The starting design is an 86-residue minibinder that rests its second and third helices, and the loop between them, against a nucleoside diphosphate kinase from unclassified Candidatus Nanohaloarchaea. Every structure and binding outcome described here is computed, and none has been measured.

Target sequence: MSNNVEQVERTFVAVKPDAVKRGLVGEITKRFEDAGFKICGMKMVQATDQLLEQHYEEHVDKPFYEGLADYMKEGPIVGMVLEGVHAAENIRKIVGDTSAKDAHPSTIRGQYGHMSMDYADEAGRLYKNLVHASEPGEQEREIEIWFEEKELHDYQTAHEEETR

Starting binder sequence: NIVAKRPLSSSEAFLVFRLARRLNKEFPDAGIKVIAGGKVYDEDEFLGVLVLKYGMDPFEVVYEVDQAEGFSDEELAELADIIELQ

Computed backbone of the complex, before any changes:
Amino acid sequence: MSNNVEQVERTFVAVKPDAVKRGLVGEITKRFEDAGFKICGMKMVQATDQLLEQHYEEHVDKPFYEGLADYMKEGPIVGMVLEGVHAAENIRKIVGDTSAKDAHPSTIRGQYGHMSMDYADEAGRLYKNLVHASEPGEQEREIEIWFEEKELHDYQTAHEEETR
Amino acid sequence: NIVAKRPLSSSEAFLVFRLARRLNKEFPDAGIKVIAGGKVYDEDEFLGVLVLKYGMDPFEVVYEVDQAEGFSDEELAELADIIELQ
């Protein structure tokens, strides 16, 4: 069997308010499970100022922070902790590039991205990119911000029993 | 400074931000600005354009930009089409 146990890690994903409003939580979650990632925690939250100030700590003093925080508070967020081999790196590949318009069509952002930014620009609305996924190296910090230990669960999937 | 010749798409704005950030890292005292649509932006203000206008995540933008090793020939040609350096 593979030596991949040493590379098994957890990462954080947030399904943002725009994706929740579009009813994409199930589809997004299915994509991660289909790729073999285990859900270790999952909850719907209304982000608070305190939560966002912790999450966006590096950016709280920047001119765009207030608009970003307002967007993240527009409705509930579904947070997830996912576990698997190189999870932070691989989950980001499934989600797709930051620019949803240019994202590969097989990714979440490429398939479900908003209309062209040019159309929405006339209305003066903020454009939205569906999902946040932790950068490699930041996932432990983000998990601790969004989840308490009691909300995370260890269990064995049928998939793991067959391939380990 | 980096002067946009015309309005930028989201991917073009991302590429311009990447250039601005790289130049500011290589020449930290230069204070490279982006001039677009008659407005002047420092690096954080132009990151704000990516985040607020184009809906990008600031963590992802900075991470992806800082992972890039440079510009391909195609990227350099694209930049030459959309900006002037001053």

On helix 2, binder L47, V51 and L52 gather around target F64, flanked by salt bridges from binder D44 to target K62 and from binder K53 to target D121. In the loop, binder D57 pairs with target K16. Helix 3 opens with binder P58 nestled among target Y56, H59, F64 and L68, and binder F59 lying against target H55, Y56 and H59. Further along, binder E60 and E64 pair with target R109 and R92, respectively. This design is the first template, the best design so far, on which each variant is built.

The first variant combines E45V with D57E and is predicted to bind worse. In the template, binder E45 only grazes target P63, whereas binder D57 pairs with target K16 and hydrogen-bonds to target H132. The variant has no reliable placement on the target. Glutamate keeps the charge but adds a methylene, which may push the carboxylate out of register, although the effect of E45V cannot be separated.

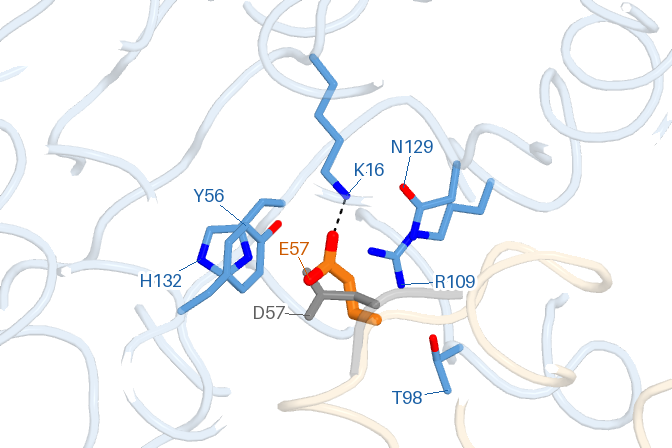
Binder mutation D57E, with the old side chain in gray, the new one in orange, and target residues including K16, Y56 and H132 in blue. Only one of the repeated predictions is pictured each time, with dashes for its possible hydrogen bonds; only those that persist from model to model count as bonds in the text.

K53V alone brings a large predicted loss. Valine cannot reproduce the salt bridge from binder K53 to target D121, and the complex is no longer modelled with confidence. The missing charge is a plausible cause, as is the poor fit of a short, β-branched residue in a helix.

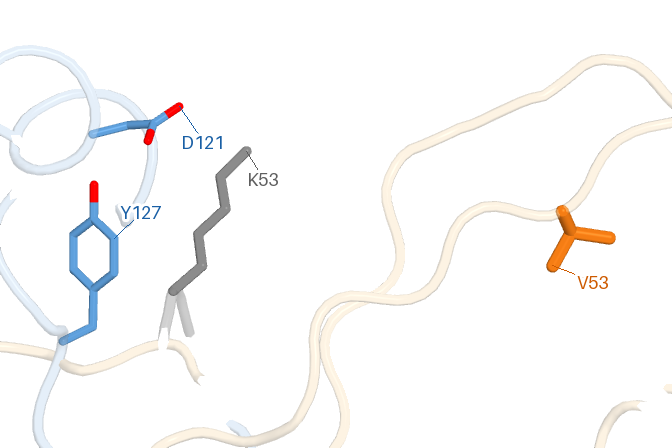
K53V laid onto the template's pose, with target D121 and Y127.

With D57L and P58Y together, the predicted effect is strongly negative. Leucine removes the carboxylate that faces target K16 and H132, while tyrosine puts a bulky ring where the compact proline fits among target Y56, H59, F64 and L68. No dependable binding mode emerges, and either mutation could be responsible.

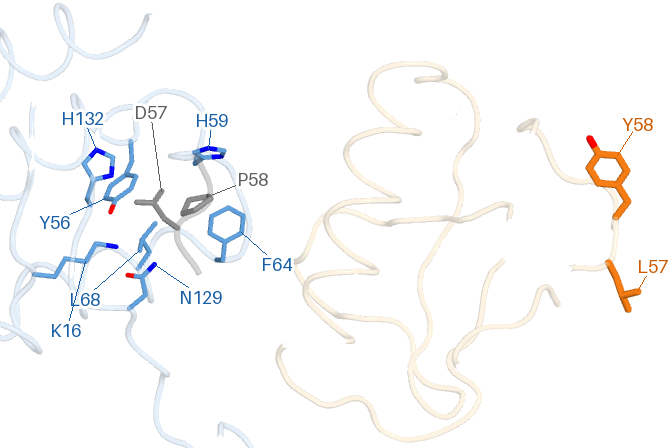
D57L and P58Y laid onto the template's pose, with target K16, Y56, H59, F64, L68 and H132.

The variant carrying F59W and Q67M is predicted to bind better. Like the phenylalanine, binder W59 lies against target Y56 and H59, but it also reaches target E58 and hydrogen-bonds to the backbone of target H55. Nearby, binder D57 gains a hydrogen bond to target Y56. Binder residue 67 has no lasting contact in either form, so the indole, which joins a broad surface to a hydrogen-bond donor, is the likelier contributor, though it is not tested alone. Both mutations enter the template.

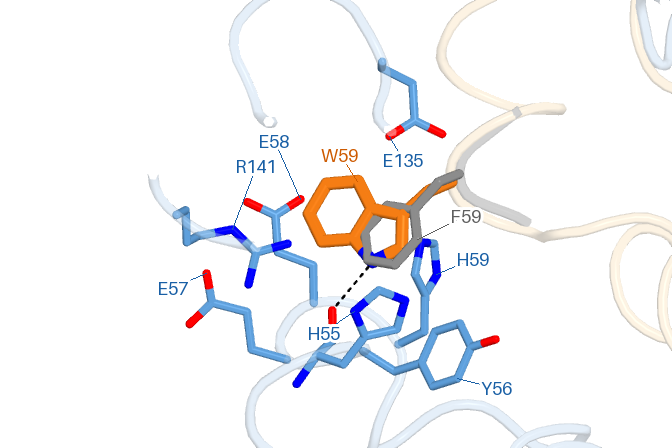
F59W beside target H55, Y56, E58 and H59.

D44E produces a large predicted loss. On helix 2, binder D44 both touches target K62 and forms a salt bridge with it; the glutamate still touches the lysine but loses the bridge. Since the charge is unchanged, this pairing appears to depend on side-chain length.

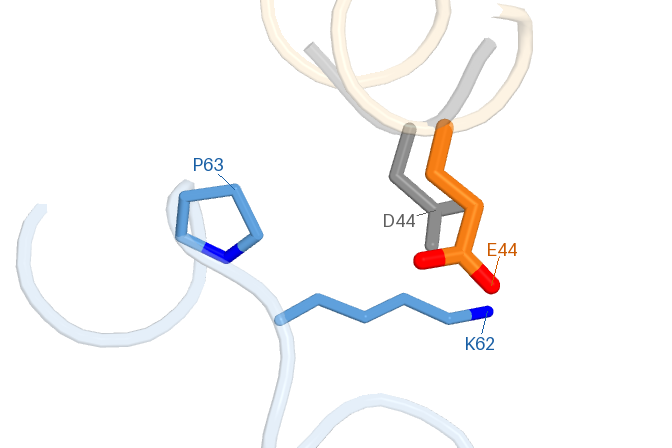
D44E beside target K62 and P63.

Combining E26Q, Y54F and W59N gives a variant predicted to bind far worse. It gives up the tryptophan's packing against target Y56, E58 and H59, while the other mutations fall at binder E26, which has no stable contact, and binder Y54, which only brushes target L126 and Y127. Lost packing may contribute, but the placement is too uncertain to reveal new contacts, and no single mutation can be blamed.

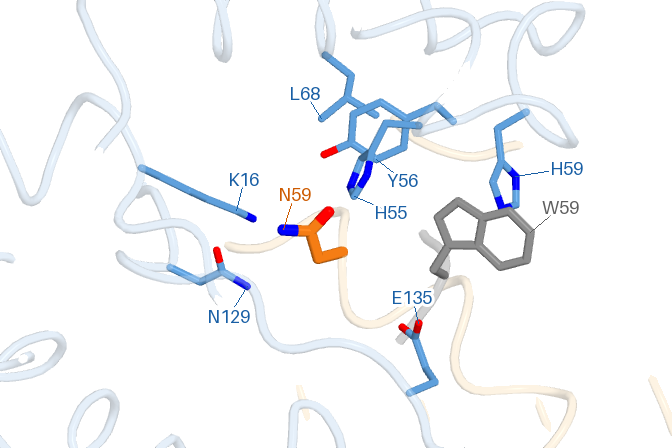
W59N laid onto the template's pose, with target H55, Y56, H59 and E135.

For W59K alone, the predicted effect is positive. The lysine gives up the hydrogen bond to the backbone of target H55, lies along target H55, Y56 and E135, and forms a salt bridge with target E142. Its aliphatic stem seems to preserve packing while its amine suits the acidic surroundings, despite the like charge of target R141 nearby. Elsewhere, binder D57 settles against target Y56, and binder F14 loses touch with target S99. K59 is carried into the template.

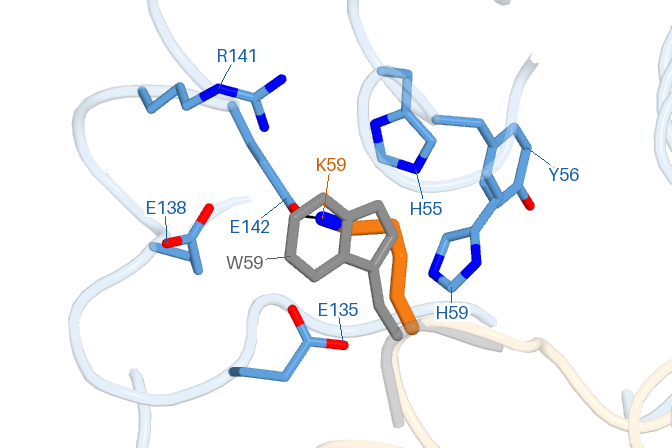
W59K among target H55, Y56, E135, R141 and E142.

A20L, E45Y and K59N together amount to a predicted loss. Binder N59 trades the salt bridge with target E142 for hydrogen bonds to target H59 and the backbone of target H55, while binder L20 and Y45 make no persistent contact. New hydrogen bonds link binder Y54 to target D121 and binder E60 to the backbone of target A133, but binder D57 loses its salt bridge with target K16. The lost charge pairs may outweigh these additions.

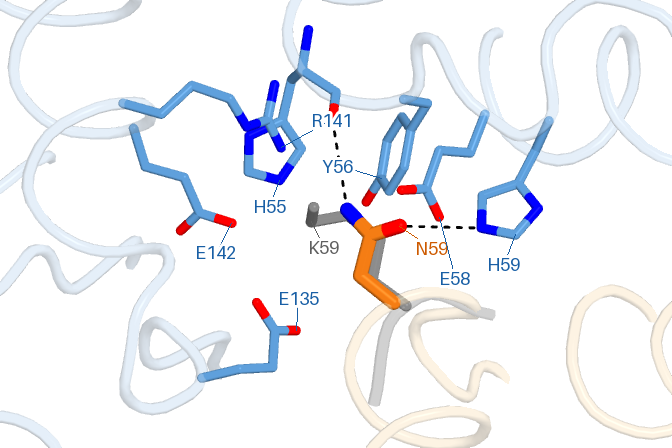
K59N with target H55, Y56, E58, H59 and E142.

The variant with G48L, L52I and K59Y is predicted to bind far worse, and its position on the target is uncertain. In the template, binder G48 skims target F64, and binder L52 sits against target F64, G67 and L126, so added bulk and altered branching could crowd this patch. Tyrosine also cannot keep the lysine's salt bridge with target E142. These explanations cannot be told apart.

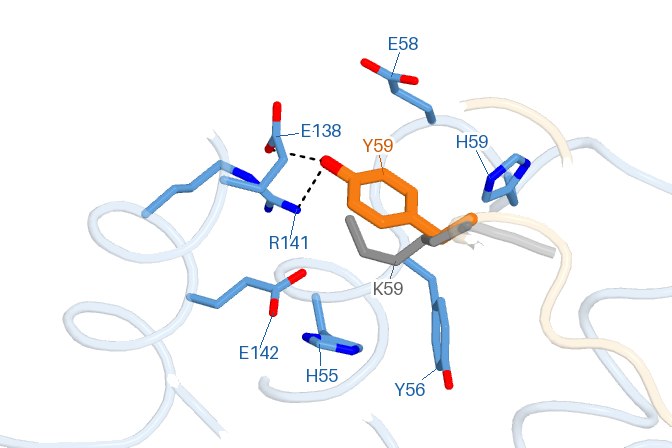
K59Y with target H55, Y56, H59, R141 and E142.

Y54F alone leaves predicted binding essentially unchanged. Either ring rests against target M117, which suggests that the hydroxyl contributes little here. A hydrogen bond from binder E60 to target H132 disappears without evident net cost, and the template keeps its tyrosine.

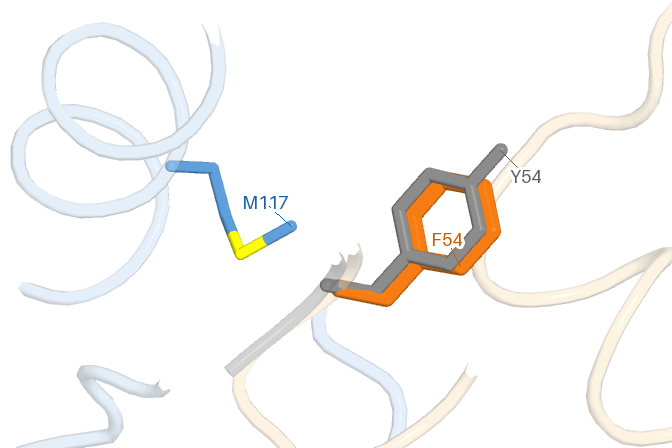
Y54F beside target M117.

The predicted effect of G55W is strongly negative. Binder G55 lies in the connecting loop, lightly touching target Y127, K128 and N129, and with tryptophan there the binder finds no convincing placement. The turn may need glycine's backbone freedom, or there may be no room for an indole so close to the target's loop.

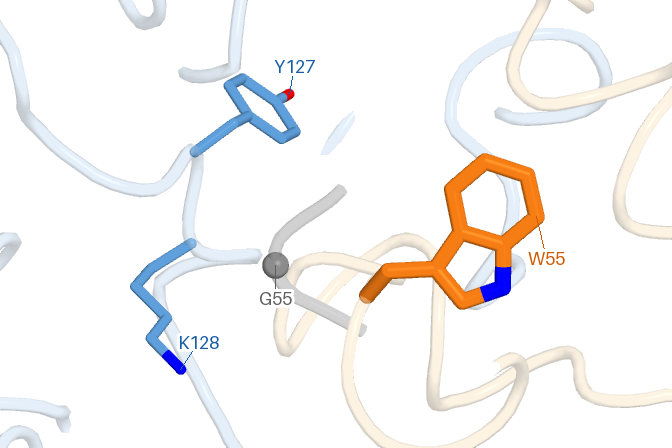
G55W laid onto the template's pose, with target Y127 and K128.

A20L, Y54F and K59N together yield a predicted gain, and all three enter the template. The ring at binder position 54 shifts from target M117 to Y127. Binder N59 loses the salt bridge with target E142 but hydrogen-bonds to target H59 and the backbone of target H55 while resting against target Y56. Binder L20 makes no lasting contact.

The gain belongs to the combination, since Y54F alone is neutral and N59 also occurs in variants with predicted losses. Indeed, this sequence differs from the E26Q, Y54F and W59N variant only at binder positions 20 and 26 on helix 1, and the contacts do not explain the gap between them.

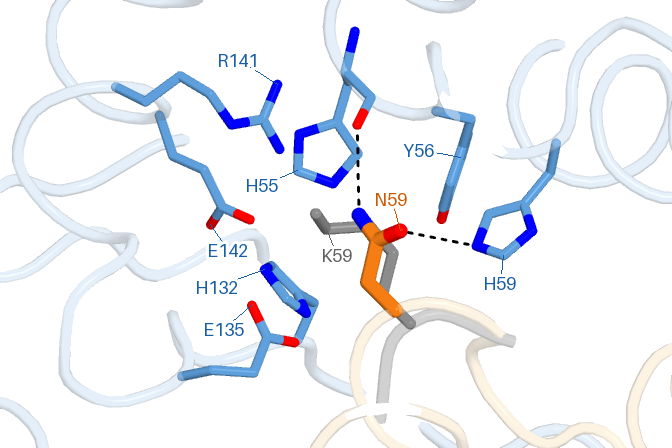
K59N with target H55, Y56, H59, H132 and E135.

With L47E, V62A and Y63H, the design is predicted to bind far worse. Binder E47 still touches target F64 and now forms a salt bridge with target K62, but binder D44 loses its own bridge to that lysine. Binder H63 keeps the tyrosine's contact with target E135 and loses those with target R92 and P136, while binder residue 62 only grazes target H59 in either form. Binder E60 gains a salt bridge with target R92, evidently without compensating. A charge in the hydrophobic patch and a smaller ring on helix 3 are both plausible costs.

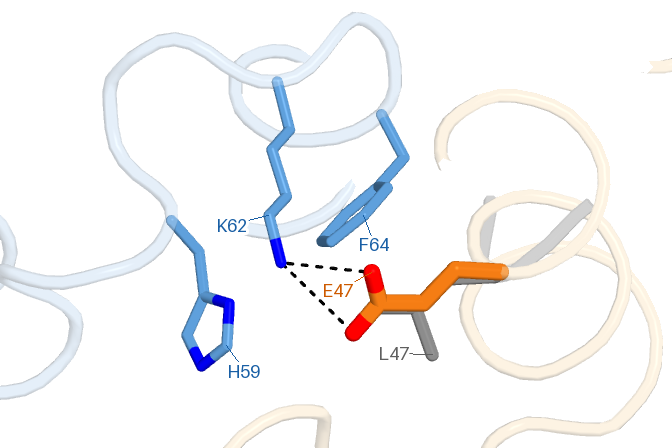
L47E beside target H59, K62 and F64.

Pairing K53R with F54H leads to a large predicted loss. In the template, binder K53 and F54 lie against target L126 and Y127, respectively; the variant cannot be placed reliably. Arginine preserves the positive charge, so charge alone does not secure this edge of the interface. Its broader head, the more polar histidine ring, or both may disturb the packing.

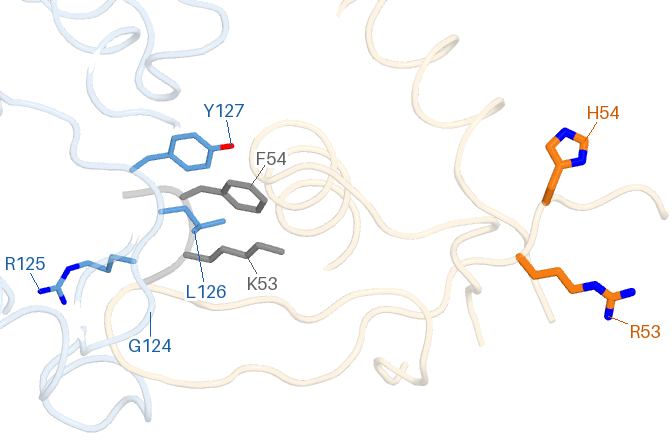
K53R and F54H laid onto the template's pose, with target G124, R125, L126 and Y127.

For D44E with E60L, the predicted effect is strongly negative. Binder E60 forms a salt bridge with target R109 and hydrogen bonds with target T98 and H132, whereas leucine merely leans on target E135. Binder E44 again fails to keep the salt bridge with target K62. Because D44E alone causes a large predicted loss on an earlier template, the cost of E60L remains uncertain, although leucine seems ill-suited to such a polar site.

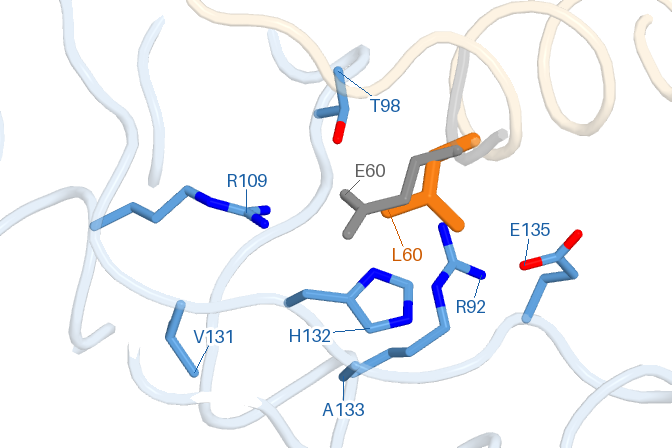
E60L among target R92, T98, R109, H132 and E135.

The best design overall is the template reached through A20L, Y54F and K59N, which differs from the start by A20L, Y54F, F59N and Q67M. It is predicted to bind far better than the starting design, and its interface is modelled with confidence.

Final binder sequence: NIVAKRPLSSSEAFLVFRLLRRLNKEFPDAGIKVIAGGKVYDEDEFLGVLVLKFGMDPNEVVYEVDMAEGFSDEELAELADIIELQ

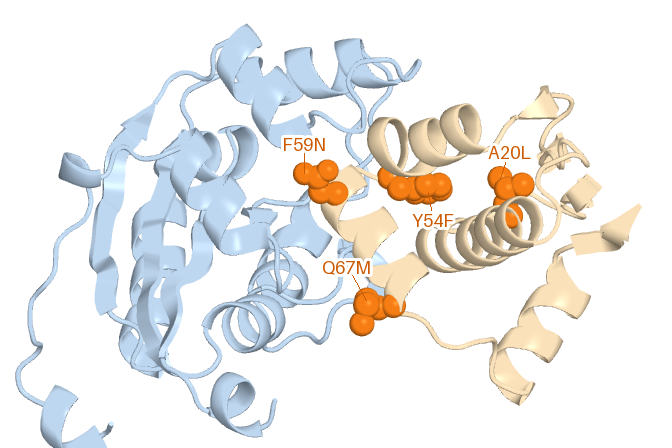
The whole final complex, with the target in pale blue, the binder in pale orange, and the side chains that differ from the start as orange spheres.

The predictions favor a binder that joins a hydrophobic patch to precisely placed acidic groups. Binder L47, V51, L52 and P58 cover the surface around target F64 and L68, and binder Y63 spans target R92, E135 and P136. Short aspartates at binder positions 44 and 57 meet target K62 and K16, while glutamates at binder positions 60 and 64 meet target R109 and R92. At the end of helix 2, the favored binder residues are lysine at 53, phenylalanine or tyrosine at 54, and glycine at 55.

Binder position 59 accepts the widest range of chemistry among those tried. Tryptophan, lysine and asparagine each appear in a predicted gain, in each case combining contact with target Y56 and a polar interaction, although asparagine depends on the rest of the sequence. The predictions argue against lengthening binder D44, putting valine at 53 or putting a bulky residue at 55. More tentatively, because these mutations are tested only in combination, they also disfavor replacing binder D57, P58 or E60, and adding charge or bulk against target F64.